The target is a putative pre-16S rRNA nuclease from unclassified Candidatus Saccharibacteria, possibly a single domain of it.

Target sequence: MDAKQLLGLDVGLARTGVARASAVARQAEPLMTIETSKALGTLAELIEKQSIGIIVVGLPRNLQGEDTDQTRWVRKWVKEAKAAVEVPFYWQDEALTTVIARAGAVAHKKPRDVDALAAAIILQDFLDTPEAERVIC

Starting nanobody, numbered sequentially along the chain: QVQLVESGGGLVQAGGTLKLSCAASGSISIIYARAWYRQAPGKQRELVASITRKDVTKYADSVKGRFTISKDNAENTLYLRMNSLKPEDTAVYYCKAFIFSSSGFRFYWGQGTQVTVSS

Every structure and binding outcome here comes from computation rather than experiment.

## Variant 1: Ser103Asn + Phe107Trp

Applied to the starting nanobody, Ser103Asn + Phe107Trp is predicted to be detrimental to binding. In CDR3, Ser103 only grazes the target's Gln27, whereas Phe107 rests against its helical residues Leu96, Ile100, Ile121, Gln124, Asp125 and Asp128, with a backbone hydrogen bond to Asp128. The variant cannot be placed reliably. A crowded indole is a plausible cause, but this pair does not separate the mutations.

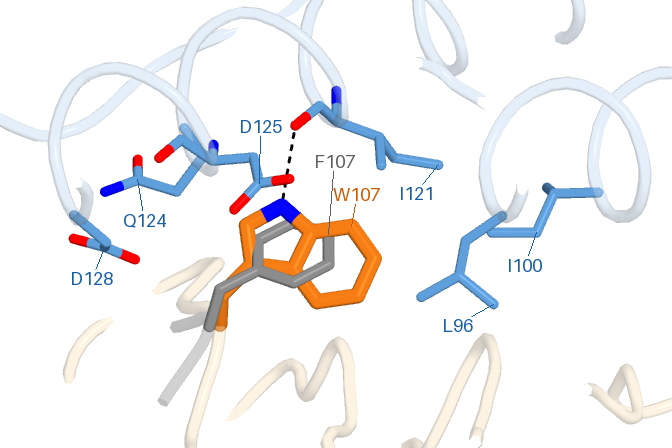
Phe107Trp near target Leu96, Ile100, Ile121 and Asp128, with the old side chain gray, the new one orange and target residues blue. In every panel, a dashed line is a polar contact in that particular model; a bond that most other predictions lack is treated as absent in the text.

## Variant 2: Ser50Ala + Ser101Asp

The modeled complex suggests that Ser50Ala + Ser101Asp tightens binding. Ser50 in CDR2 brushes the target's Leu96 and Val99, and alanine still brushes Leu96. Position 101 in CDR3 has no stable contact either way, while the binder's Ala33 newly packs against target Ile100. Removing a hydroxyl beside hydrophobic residues may help, though neither mutation is tested alone. This becomes the reference, the design on which the next mutations are made.

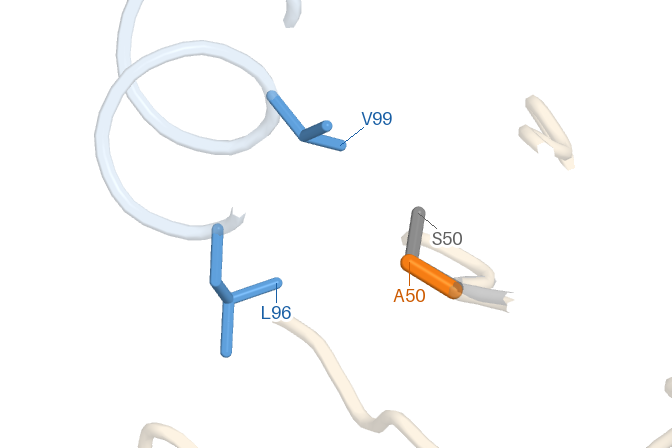
Ser50Ala beside target Leu96 and Val99.

## Variant 3: Lys96Met

In the model, Lys96Met appears to impair binding severely. This CDR3 lysine lies against the target's Leu96 and forms a salt bridge with its Asp125. Methionine offers a similar aliphatic stretch without the charge, and no dependable complex emerges, which points to the salt bridge as an anchor. The reference keeps lysine.

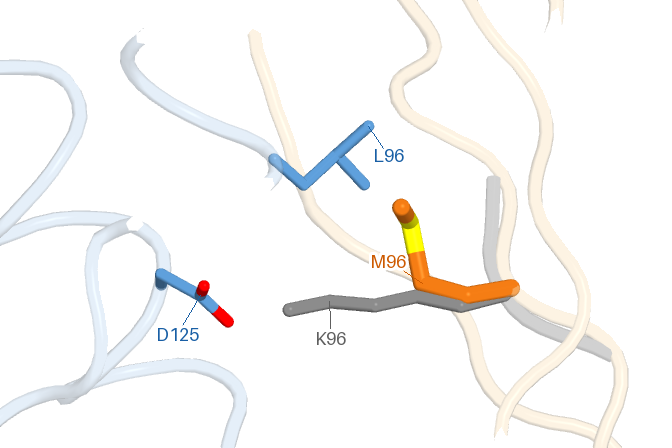
Lys96Met laid onto the reference pose, with target Leu96 and Asp125.

## Variant 4: Phe105Met + Phe107Val

Phe105Met + Phe107Val is predicted to be highly detrimental to binding. The binder's Phe105 leans on target Val106, while Phe107 sits among the helices. With both CDR3 rings gone, the binding mode becomes uncertain. Valine probably underfills the space at 107, but the methionine may contribute too. Neither is kept.

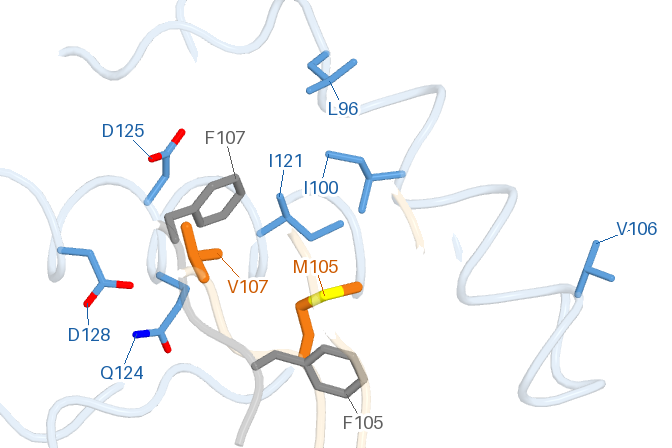
Phe105Met + Phe107Val with target Leu96, Ile100, Val106 and Ile121.

## Variant 5: Phe98Trp

Modeling suggests that Phe98Trp greatly loosens binding relative to the reference. Phe98 in CDR3 makes hydrophobic contact with the target's Ile100 and Val106, and tryptophan leaves no trustworthy pose. I would infer that the larger ring does not fit there, so phenylalanine stays.

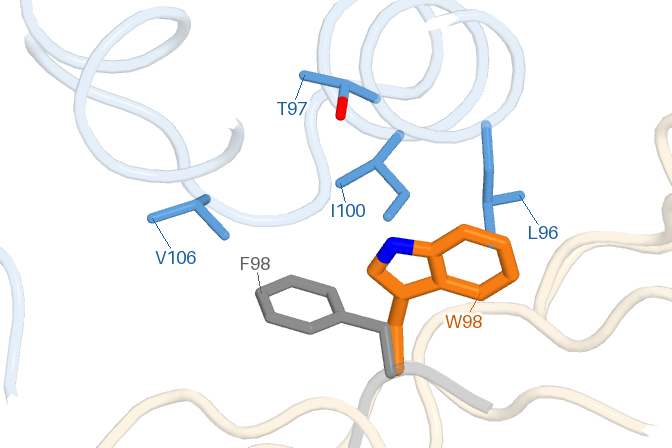
Phe98Trp overlaid on the reference pose, near target Leu96, Thr97, Ile100 and Val106.

## Variant 6: Phe105Thr + Arg106Leu

Phe105Thr + Arg106Leu appears, in the prediction, to impair binding badly. Next to Phe105, the binder's Arg106 skims the target's Ala25 to Gln27 loop, Gln124 and Asp128; in the starting design it hydrogen bonds to the backbone of target Arg26. The variant finds no convincing placement. Leucine cannot offer arginine's polar interactions, but a β-branched threonine could also disturb CDR3. Both are dropped.

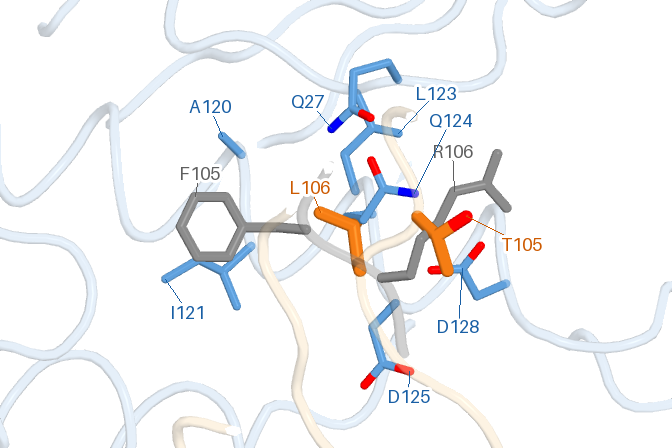
Phe105Thr + Arg106Leu superposed on the reference pose, near target Gln27, Gln124 and Asp128.

## Variant 7: Phe107Trp

Applied alone to the reference, Phe107Trp is predicted to be strongly detrimental to binding. Phenylalanine's snug seat between the target's Leu96, Ile100 and Ile121 again gives way to an unreliable pose. Tryptophan is therefore enough to do the damage without Ser103Asn, probably through its bulk. The reference stands.

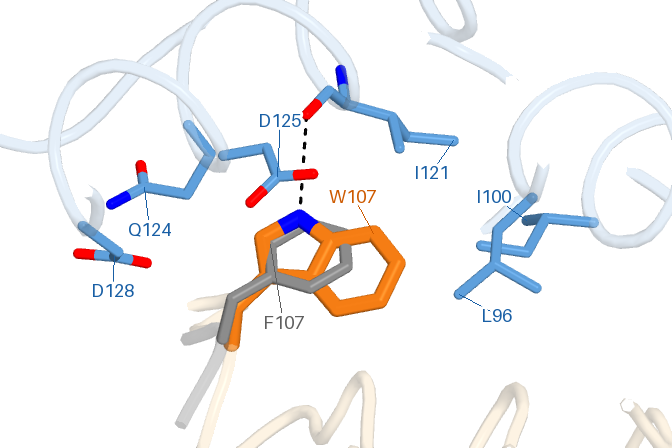
Phe107Trp among target Leu96, Ile100, Ile121, Gln124, Asp125 and Asp128.

## Variant 8: Phe105Asn

The modeled complex suggests that Phe105Asn tightens binding. The ring's packing against target Val106 is exchanged for light contacts with Gln27, Val106, Gln124 and Asp128. These surroundings are largely polar, so a small amide may suit them better and let CDR3 settle. Evidently the ring is dispensable, and Asn105 joins the reference.

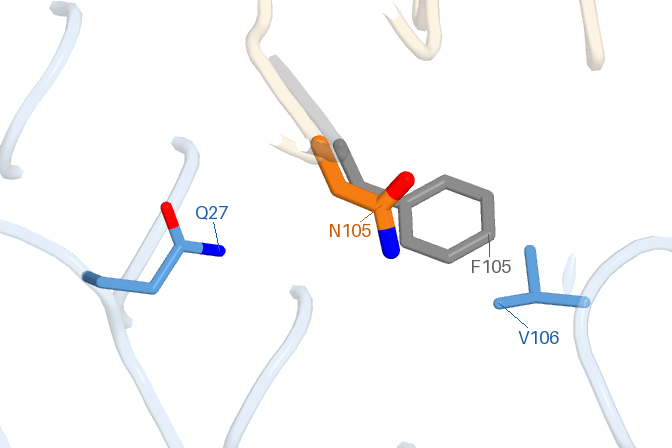
Phe105Asn beside target Gln27 and Val106.

## Variant 9: Ile30Ser + Asn105Trp

By the computation, Ile30Ser + Asn105Trp appears to impair binding sharply. Position 30 in CDR1 makes no lasting contact as either residue. At 105, tryptophan still grazes the target's Gln27 and Gln124 but loses Val106 and Asp128. A bulky ring may sit poorly at this polar edge, although an indirect effect of Ser30 cannot be excluded. Neither is carried forward.

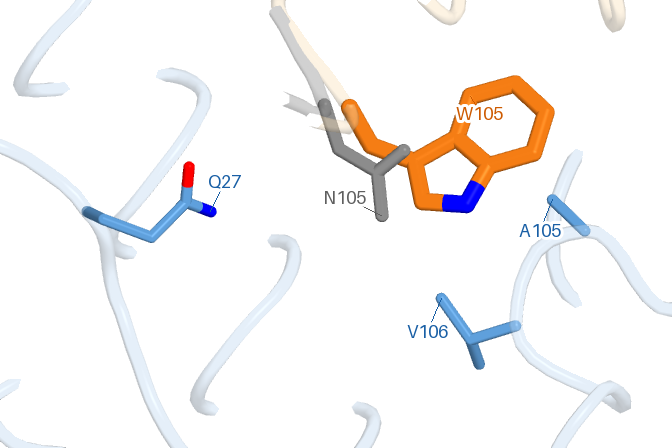
Asn105Trp with target Gln27, Ala105 and Val106.

## Variant 10: Lys54Val

Lys54Val is predicted to be beneficial for binding. The CDR2 lysine just reaches the target's Ala103, and valine has no consistent contact at all, so the contacts do not explain the gain. Shedding a flexible, charged side chain at the rim is one possibility. Val54 enters the reference.

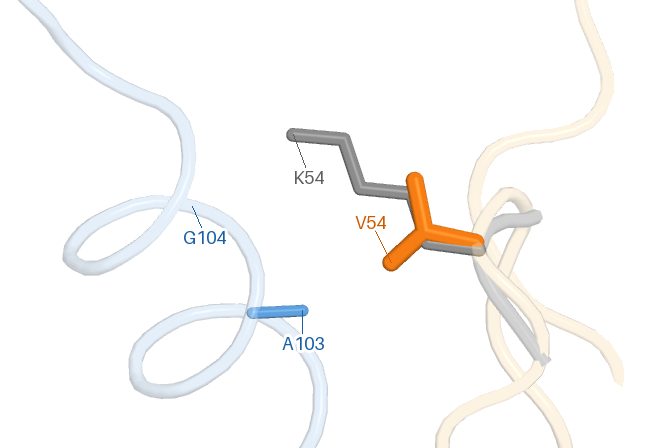
Lys54Val near target Ala103 and Gly104.

## Variant 11: Phe107Tyr

The model suggests that Phe107Tyr loosens binding drastically. Only a hydroxyl is added to the CDR3 ring, yet the complex is no longer well defined. Among the target's Leu96, Ile100 and Ile121, that group may lack room or a hydrogen-bonding partner. Phe107 remains.

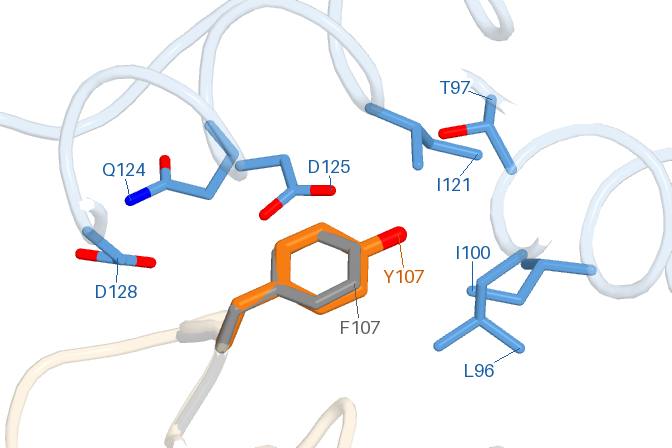
Phe107Tyr placed on the reference pose, with target Leu96, Ile100, Ile121 and Asp125.

## Variant 12: Ala35Pro

Ala35Pro appears to impair predicted binding greatly. Ala35 in CDR1 packs directly against the target's Leu96, which proline only brushes. The binder's Leu47, Thr52 and Lys58 lose their hold on target Ala95, Ala103 and Val99, respectively. Its Leu47 and Ala50 now meet Leu96, and its Tyr32 meets Gly104, but these gains do not compensate. Proline's ring and missing amide hydrogen probably disturb a close fit, and alanine is retained.

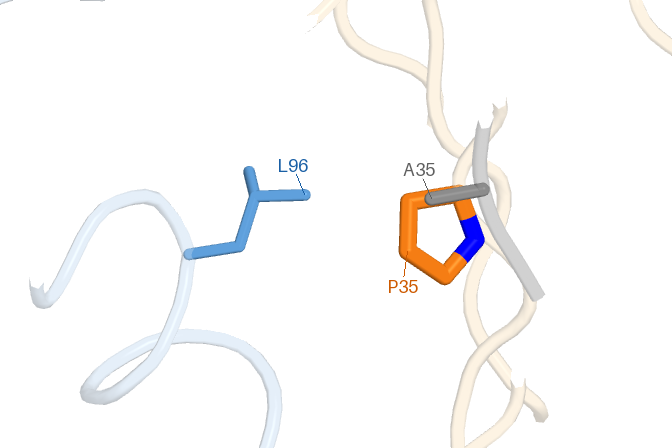
Ala35Pro against target Leu96.

## Variant 13: Tyr59Leu

Applied to the reference, Tyr59Leu is predicted to be roughly neutral for binding. Both side chains at this CDR2 position make only glancing contact with Leu63 in a target loop, so the ring seems to contribute little. The reference keeps tyrosine.

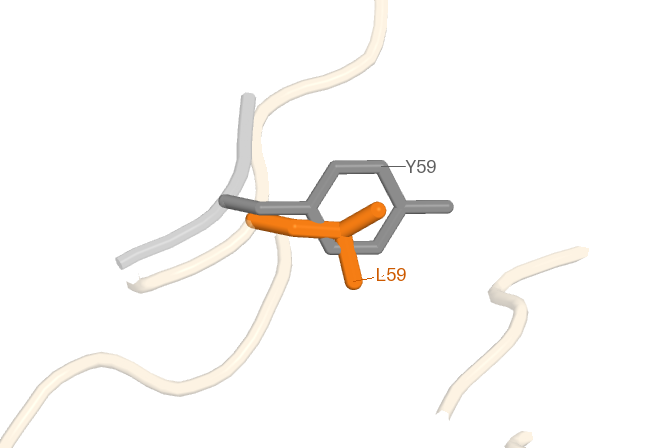
Tyr59Leu, with no target residue near enough to be drawn.

## Variant 14: Phe107Met

The prediction suggests that Phe107Met loosens binding severely. Methionine is hydrophobic and flexible, but in place of the ring against the target's Leu96, Ile100 and Ile121 it yields no credible pose. Taken with tryptophan and tyrosine, this argues that the site selects for phenylalanine's flat shape and size as well as its hydrophobicity. The reference is unchanged.

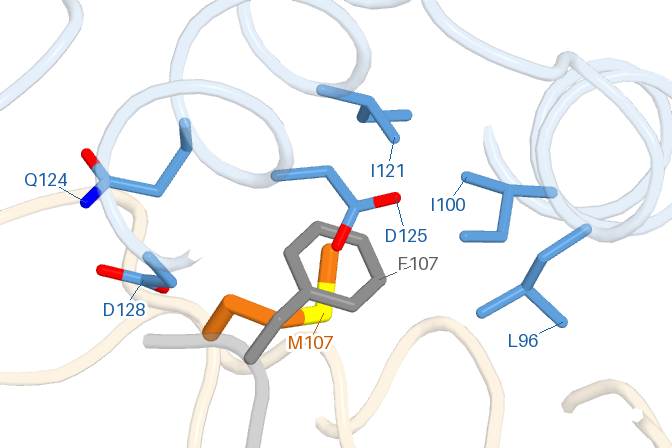
Phe107Met among target Leu96, Ile100, Ile121, Gln124, Asp125 and Asp128.

## Variant 15: Arg34Met + Lys58Ala

In the model, Arg34Met + Lys58Ala appears to improve binding. Position 34 in CDR1 has no persistent target contact before or after. Lys58 in CDR2 packs against the target's Leu63 and Val99 but brings its positive charge close to target Arg102. Alanine gives up Leu63, keeps Val99 and removes the like-charge pairing. Relief of repulsion is a reasonable reading, though Met34 may share the credit. Both join the reference.

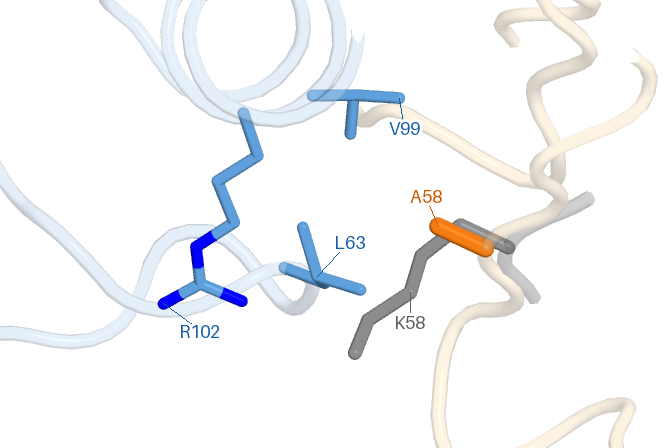
Lys58Ala with target Leu63, Val99 and Arg102.

## Variant 16: Ala35Asn

Ala35Asn is predicted to be very detrimental to binding. Alanine's packing against target Leu96 fades to a light touch, and the binder's Leu47 and Thr52 come away from target Ala95 and Val99. As with proline, a larger residue seems to unseat the neighboring contacts, and an amide is a poor partner for leucine. Ala35 stays.

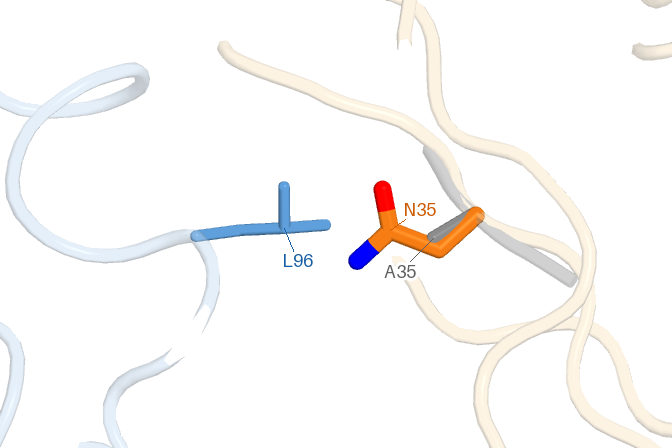
Ala35Asn against target Leu96.

## What the target wants

The best design is variant 15, which carries Arg34Met + Ser50Ala + Lys54Val + Lys58Ala + Ser101Asp + Phe105Asn. Its complex is modeled with confidence, and it is predicted to bind far better than the starting nanobody.

Final sequence: QVQLVESGGGLVQAGGTLKLSCAASGSISIIYAMAWYRQAPGKQRELVAAITRVDVTAYADSVKGRFTISKDNAENTLYLRMNSLKPEDTAVYYCKAFIFDSSGNRFYWGQGTQVTVSS

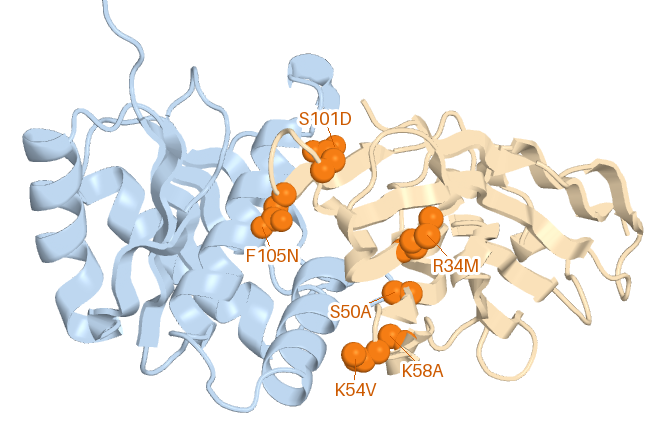
The final complex, with the target pale blue, the binder pale orange and side chains that differ from the start as orange spheres.

The predictions favor a closely fitted CDR3 against the target's helices. The binder's Phe107 packs against Leu96, Ile121, Gln124, Asp125 and Asp128, its Phe98 covers Ile100 and Ile121, and its Lys96 pairs with Asp125. At the polar edge, the binder's Asn105 makes backbone hydrogen bonds with Gln27 and Gln124, and its Arg106 bonds to the backbone of Arg26.

Along the target's helix from Ala95 to Ala103, the models favor mostly small, nonpolar partners: binder Ala35 on Leu96, Ala33 on Ile100, and Ala50 and Ala58 on Val99. The binder's Leu47, Thr52 and Val56 complete that surface, and its framework Asp61 meets target Gln64.

The predictions argue against replacing Phe107, enlarging Phe98, removing the charge of Lys96, or putting proline or asparagine at binder position 35. More tentatively, since the evidence comes from paired mutations, they disfavor tryptophan at 105, leucine at 106 and a positive charge near the target's Arg102. The predicted gains all come from changes around the anchoring residues, with the anchors themselves left intact.